Scientist: The target is an RNA polymerase sigma24 factor from Micromonosporaceae, possibly just one domain of it. Its site combines helices with neighboring loops, and our binder is a 93-residue minibinder.

Target sequence: MTFEEYVAARLPALLRQATVLAGDPHVAEDVVQDVLIKAQPKWARICELDAPDAYLRKMIVNELLSARRRVAAALRRERAQWPAPARNDVDVIVLREAILQVIRTLPVRQRLVIALRFYEDMSDADIAALLDCTEGTVRSQASRALAKLREMAATQPVLEDK

Starting binder: SNRNYAGITPGKIILGFFDQFASVLSSDLADYFRQEMKIVLSDPDLSNEEKREKLQKIFKSFLREVKRNSGMSDEEVERVFSRFNELLDVILE

Predicted structure:
Amino acid sequence: MTFEEYVAARLPALLRQATVLAGDPHVAEDVVQDVLIKAQPKWARICELDAPDAYLRKMIVNELLSARRRVAAALRRERAQWPAPARNDVDVIVLREAILQVIRTLPVRQRLVIALRFYEDMSDADIAALLDCTEGTVRSQASRALAKLREMAATQPVLEDK
Amino acid sequence: SNRNYAGITPGKIILGFFDQFASVLSSDLADYFRQEMKIVLSDPDLSNEEKREKLQKIFKSFLREVKRNSGMSDEEVERVFSRFNELLDVILE
Repeated sequence: MTFEEYVAARLPALLRQATVLAGDPHVAEDVVQDVLIKAQPKWARICELDAPDAYLRKMIVNELLSARRRVAAALRRERAQWPAPARNDVDVIVLREAILQVIRTLPVRQRLVIALRFYEDMSDADIAALLDCTEGTVRSQASRALAKLREMAATQPVLEDK
Repeated sequence: SNRNYAGITPGKIILGFFDQFASVLSSDLADYFRQEMKIVLSDPDLSNEEKREKLQKIFKSFLREVKRNSGMSDEEVERVFSRFNELLDVILE
């Protein structure tokens, strides 16, 4: 499978994954673009891996943790009125929006842990390996993220209706 | 009431978790489970503990169907159910 064929088949899924991990669809677009730029010259190696999608997920996480990412996010706040990205799954974004709005204020590692745990269905061992930390760190970061959800729950009705 | 979290409710978080596993089921069966969960979440006469117990029962039945219609292992089912219970404890406590 060529790189172009892979991207054409997998781009919507990569964007959905990145949106959950980043907490912001515009950040997700930038991250996926950077990941694909980096993956293209390595594609001969990447396509032979047992799990190319897992390798690209690692690249997405690394981009989200990088210092350049933090600078790019600051610049994006100044350009928030730019056109929205091409829609590939608006319903999925809406359904996941609730937890993303709660966790947007968290440090990036706490957001990544909660997203990987609850929306990527990864074991804590695999999350620890992905983030280069211990399972104990994964659990403590998850606990802090869940405390934010508990705070929201204490101040909101259980239901969406007025 | 505090609406600082613009349209975010405990129910939406719980349903959002459910929705990521529902695609392996027919739309009718997925809608059945989703509606059952919404009925429990919307019941003003149920305590949060009663809602928790009913949601656990519904979600366990749901996961049995997901396992039947996917390659999900027993270990994966246990992990997903444990994560659902963790959300319920946080959200409905």

Colleague: The structures and binding outcomes we're discussing are all computational estimates, and none has been measured.

Scientist: What happens with the binder substitutions T9I, in a loop, and V90D, in helix 4?

Colleague: Predicted binding is reduced. Originally, T9 rests against target V158, L159 and E160, and V90 against target L146, L149 and R150. Putting a charge beside those helical leucines may be costly, but this candidate has no reliable pose, and neither substitution is isolated.

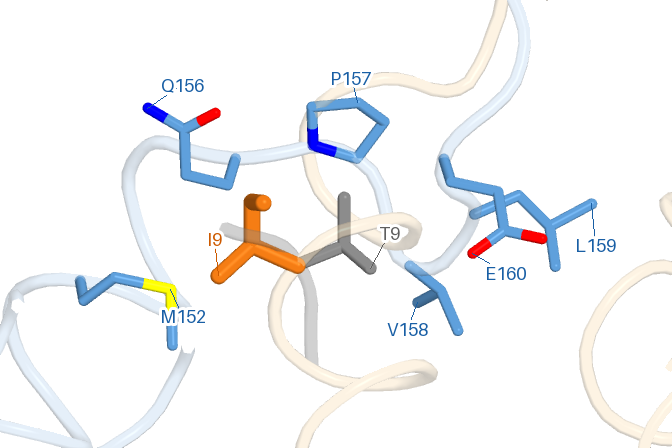
T9I is overlaid on the earlier pose near target V158, L159 and E160, with the old side chain gray, the new one orange and target residues blue. Dashes in these pictures mark polar contacts in a single prediction; the text counts only contacts that most of the models share.

Scientist: What about reversing a charge in helix 4 with E86R?

Colleague: The modelled interaction gets weaker. Binder E86 forms a salt bridge with target R117 and contacts L146. Arginine would plausibly repel R117, though its placement is uncertain.

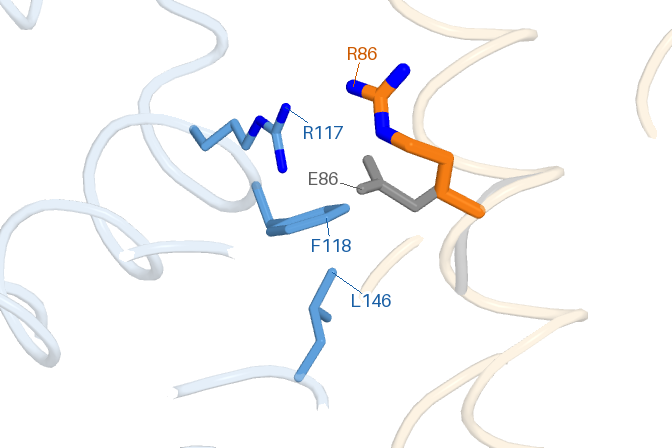
E86R is overlaid on the earlier pose beside target R117, F118 and L146.

Scientist: And P10L in helix 1, together with S42L in helix 2?

Colleague: That's a predicted loss, so the start remains the working design. Binder P10 nestles against target A153 and V158, while S42 only grazes target L159. Proline's compact ring may suit that spot, but the candidate can't be placed confidently, and either change could be responsible.

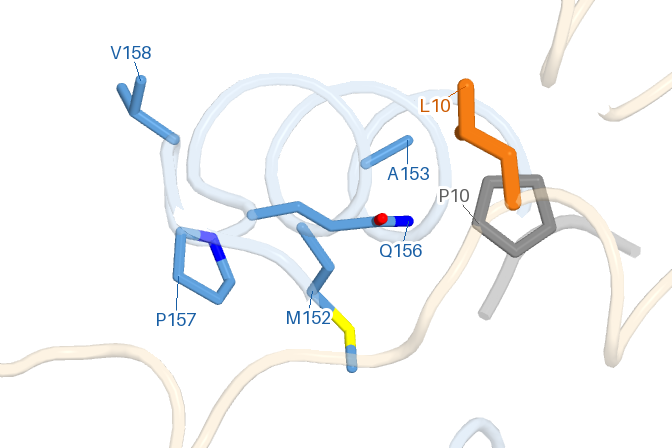
P10L is shown with target A153, V158 and their neighbors.

Scientist: How does E76R in helix 4 fare with M93 replacing the binder's terminal glutamate, E93M?

Colleague: The modelled interface improves, and both enter the working design. Neither glutamate has a stable target contact. Now R76 makes a salt bridge with target D121, M93 brushes target R150, and binder Y5 gains packing and a hydrogen bond with target K148. Matching D121's negative charge is a likely contributor, although the substitutions aren't separated.

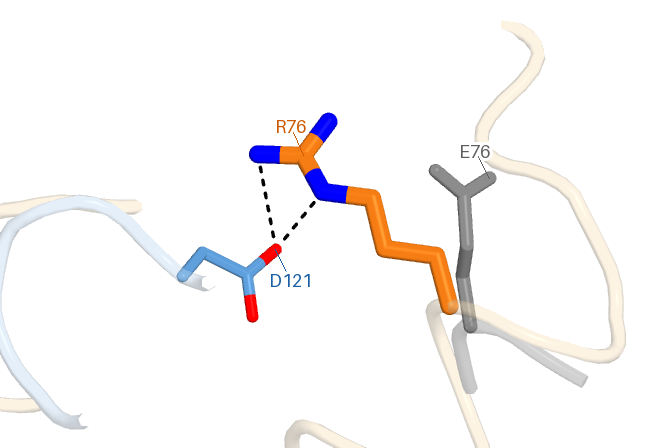
E76R is shown beside target D121.

Scientist: What does R83F do in helix 4?

Colleague: This candidate is predicted to bind far more weakly. Binder R83 hydrogen-bonds to the backbone of target R117 and M122, lies against R117 and F118, and forms a salt bridge with D124, despite the like charge of R117 nearby. Phenylalanine can't make those polar bonds, which may matter in this sequence, but there's no dependable pose to confirm that.

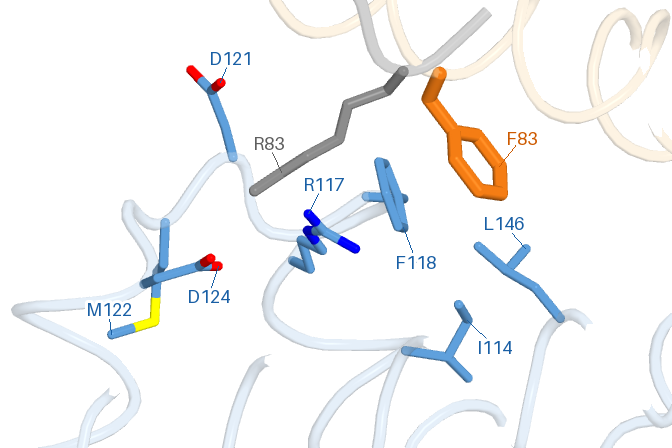
R83F is shown among target R117, F118, M122 and D124.

Scientist: Suppose we combine N2T, in the opening loop, with K51V in helix 3?

Colleague: The modelled interface deteriorates. Binder N2 loses its faint contact with target T155 and Q156, as does K51 with target V158. Binder P10 picks up target P157, but Y5 loses its hydrogen bonds to target K148 and E151. The cost may therefore be indirect.

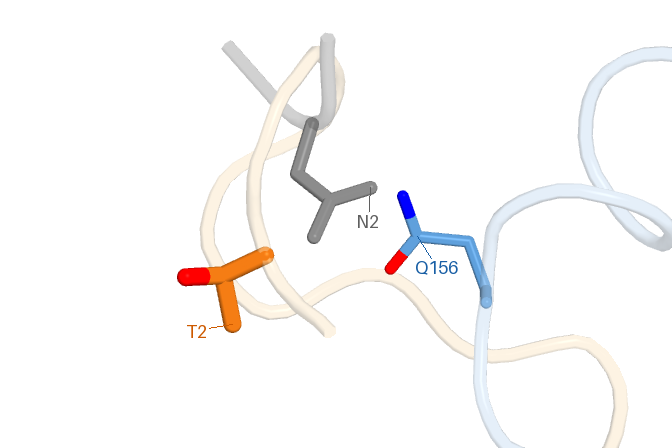
N2T is shown near target Q156, with the old binder overlaid on the new pose.

Scientist: What if we shorten two helix 4 side chains, with V90A and I91V?

Colleague: That's a predicted gain, and both carry forward. Binder A90 keeps target L146 but gives up L149 and R150, while binder position 91 moves from target A153 to L149. Binder Y5 also lets go of target K148. Smaller nonpolar groups may fit this target helix better, though the credit belongs to the pair.

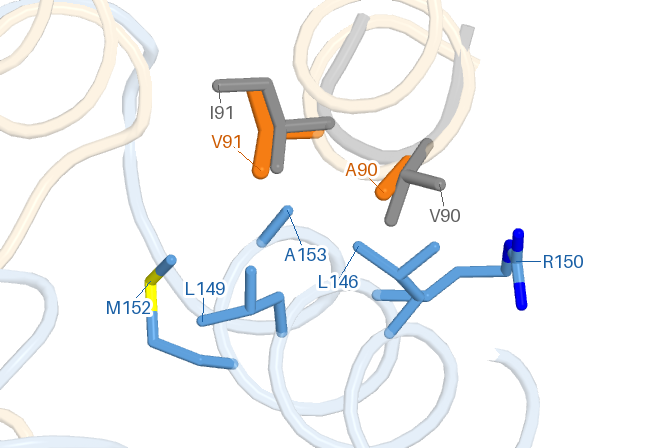
V90A and I91V are shown against target L146, L149, R150 and A153.

Scientist: How about G11V in helix 1?

Colleague: Predicted binding is greatly reduced. Binder G11 shares a backbone-to-backbone hydrogen bond with target V158, whereas valine holds no lasting contact. The pose shifts: binder I13 and F21 gain contacts, but Y5 comes away from target V102, M152 and Q156. Having no side chain probably lets glycine bring the backbones close enough to bond.

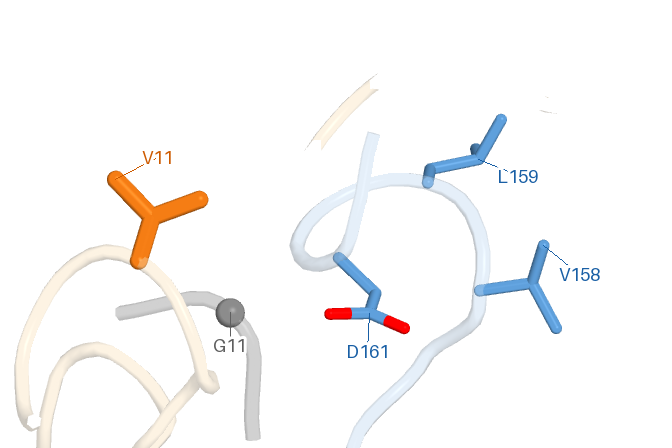
G11V is shown beside target V158, L159 and D161.

Scientist: In the same helix, what comes of G16R with Q20V?

Colleague: The modelled interaction gets weaker. Where G16 has no regular partner, R16 reaches target Y119 and forms a salt bridge with E97. Binder V20 still touches Y119 but loses glutamine's hydrogen bond to the target F118 backbone. Binder F21 and R83 also gain interactions with target D121. The contacts alone don't settle why the pair loses, but added salt bridges clearly don't guarantee a predicted gain.

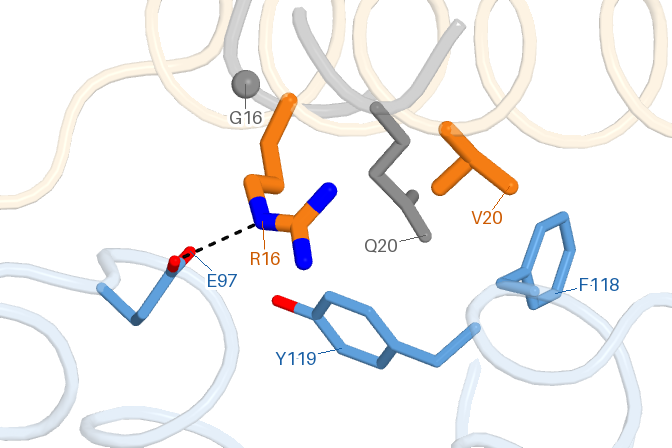
G16R and Q20V are shown with target E97, F118 and Y119.

Scientist: And the loop substitution T9I, paired now with E86D in helix 4?

Colleague: A large predicted loss. In the working design, T9 hydrogen-bonds to the target V158 backbone and contacts P157, L159 and E160. Isoleucine merely skims L159, binder G11 loses its bond to V158, and binder Y5 loses some packing. Since D86 keeps the salt bridge with target R117, losing threonine's hydroxyl seems the likelier cause, though that isn't isolated.

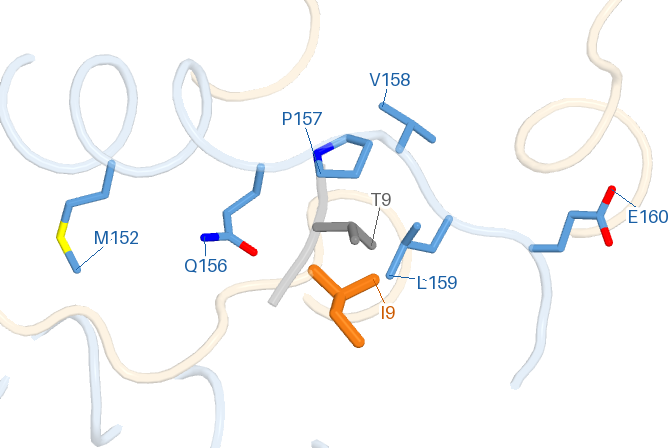
T9I is shown along target P157, V158, L159 and E160.

Scientist: What does adding a hydroxyl in helix 1 do, with F17Y?

Colleague: Predicted binding is improved, so Y17 joins the working design. Both rings sit against target F118, and binder Y5 loses its contact with target V102. No new hydrogen bond to the target appears, so the contacts leave this gain unexplained.

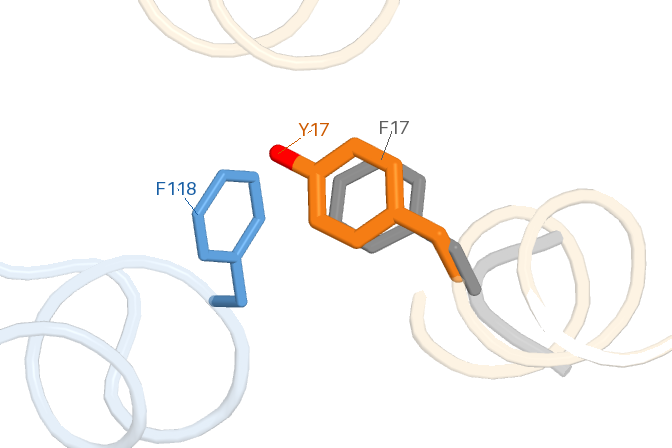
F17Y is shown beside target F118.

Scientist: Back in helix 4, what about E86P?

Colleague: The modelled interface deteriorates. The salt bridge with target R117 disappears, contact with target L146 becomes marginal, and binder M93 leaves target R150. Proline removes the negative charge and may also distort the helix, since it lacks a backbone amide hydrogen.

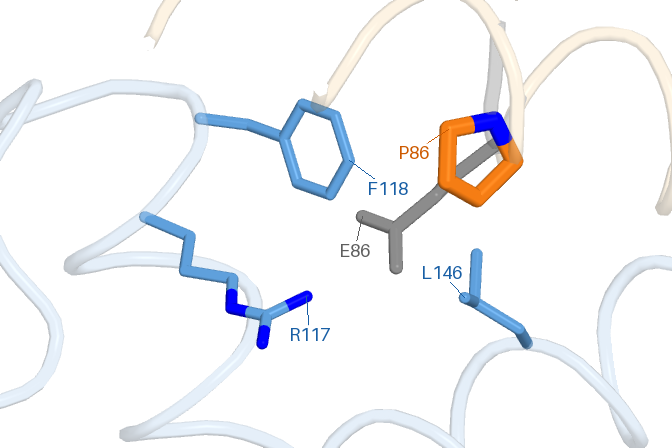
E86P is shown with target R117, F118 and L146.

Scientist: How does R83F fare in the current working design?

Colleague: Here the candidate is predicted to bind more tightly, and F83 is kept. It gives up arginine's hydrogen bonds and salt bridge, but settles against target I114, R117 and F118. Binder Q20 gains packing with F118, and binder V80 with target D121. Nonpolar contact and relief of repulsion from R117 may compensate. This candidate differs from the earlier R83F one only by V90A, I91V and F17Y, so the outcome depends on that background, though we can't say which part.

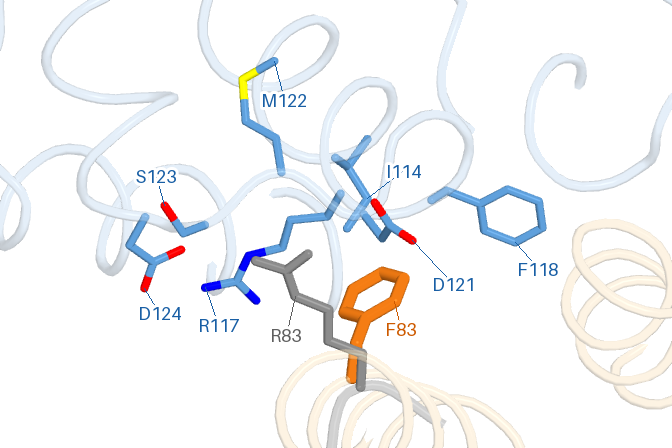
R83F is shown among target I114, R117, F118 and D124.

Scientist: What about a larger residue in the opening loop, N2Y?

Colleague: Predicted binding is essentially unchanged, and N2 stays. It only brushes target T155, and tyrosine finds no consistent partner, suggesting a peripheral position.

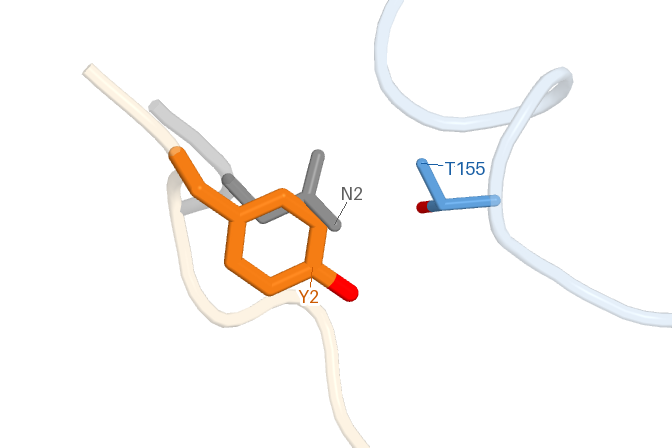
N2Y is shown near target T155.

Scientist: And R76K in helix 4?

Colleague: The modelled interaction holds about level, so the working design keeps R76. Lysine still lies against target D121, without the salt bridge. That particular bond seems dispensable here, although a nearby positive charge may still help.

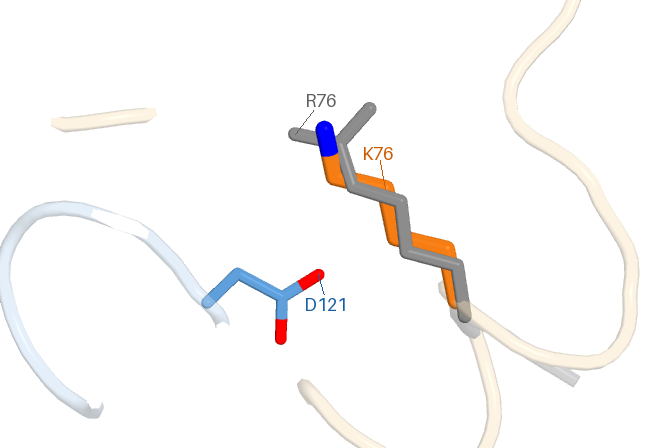
R76K is shown beside target D121.

Scientist: Which design comes out best overall?

Colleague: The one carrying F17Y, E76R, R83F, V90A, I91V and E93M. Its predicted binding is much improved over the start, and its interface is modelled with confidence.

Its sequence is: SNRNYAGITPGKIILGYFDQFASVLSSDLADYFRQEMKIVLSDPDLSNEEKREKLQKIFKSFLREVKRNSGMSDERVERVFSFFNELLDAVLM

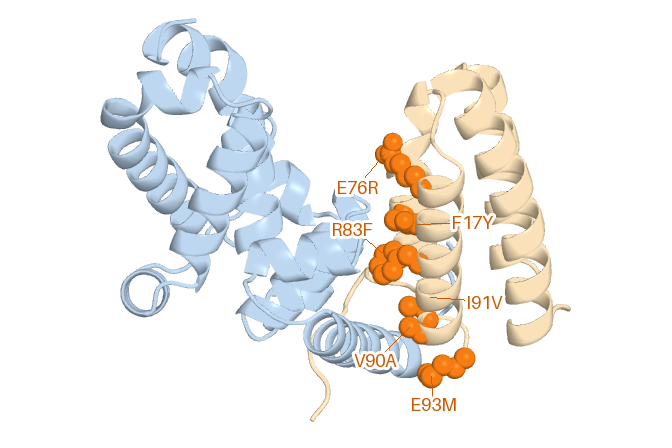
The whole final complex is shown with the target pale blue, the binder pale orange and side chains that differ from the start as orange spheres.

Scientist: So what does this target want from a binder?

Colleague: Along the target loop around V158, the predictions favor binder T9, P10 and G11: a hydroxyl for hydrogen bonding, a compact ring and room for the backbones to meet. Binder Y5 bonds to target E151, while nonpolar I8 and I13 cover the target helix around A98.

Around target F118, they favor aromatic binder residues at 17 and, in a suitable background, 83, with Q20 and L87 alongside. They also favor an acidic residue at binder 86 facing target R117, arginine or lysine at 76 facing target D121, and the small nonpolar pair A90 and V91 against target L146 and L149.

They argue against valine at binder 11 and arginine or proline at 86. Less certainly, because these come in paired substitutions, they disfavor isoleucine at 9, leucine at 10, valine at 20 and aspartate at 90.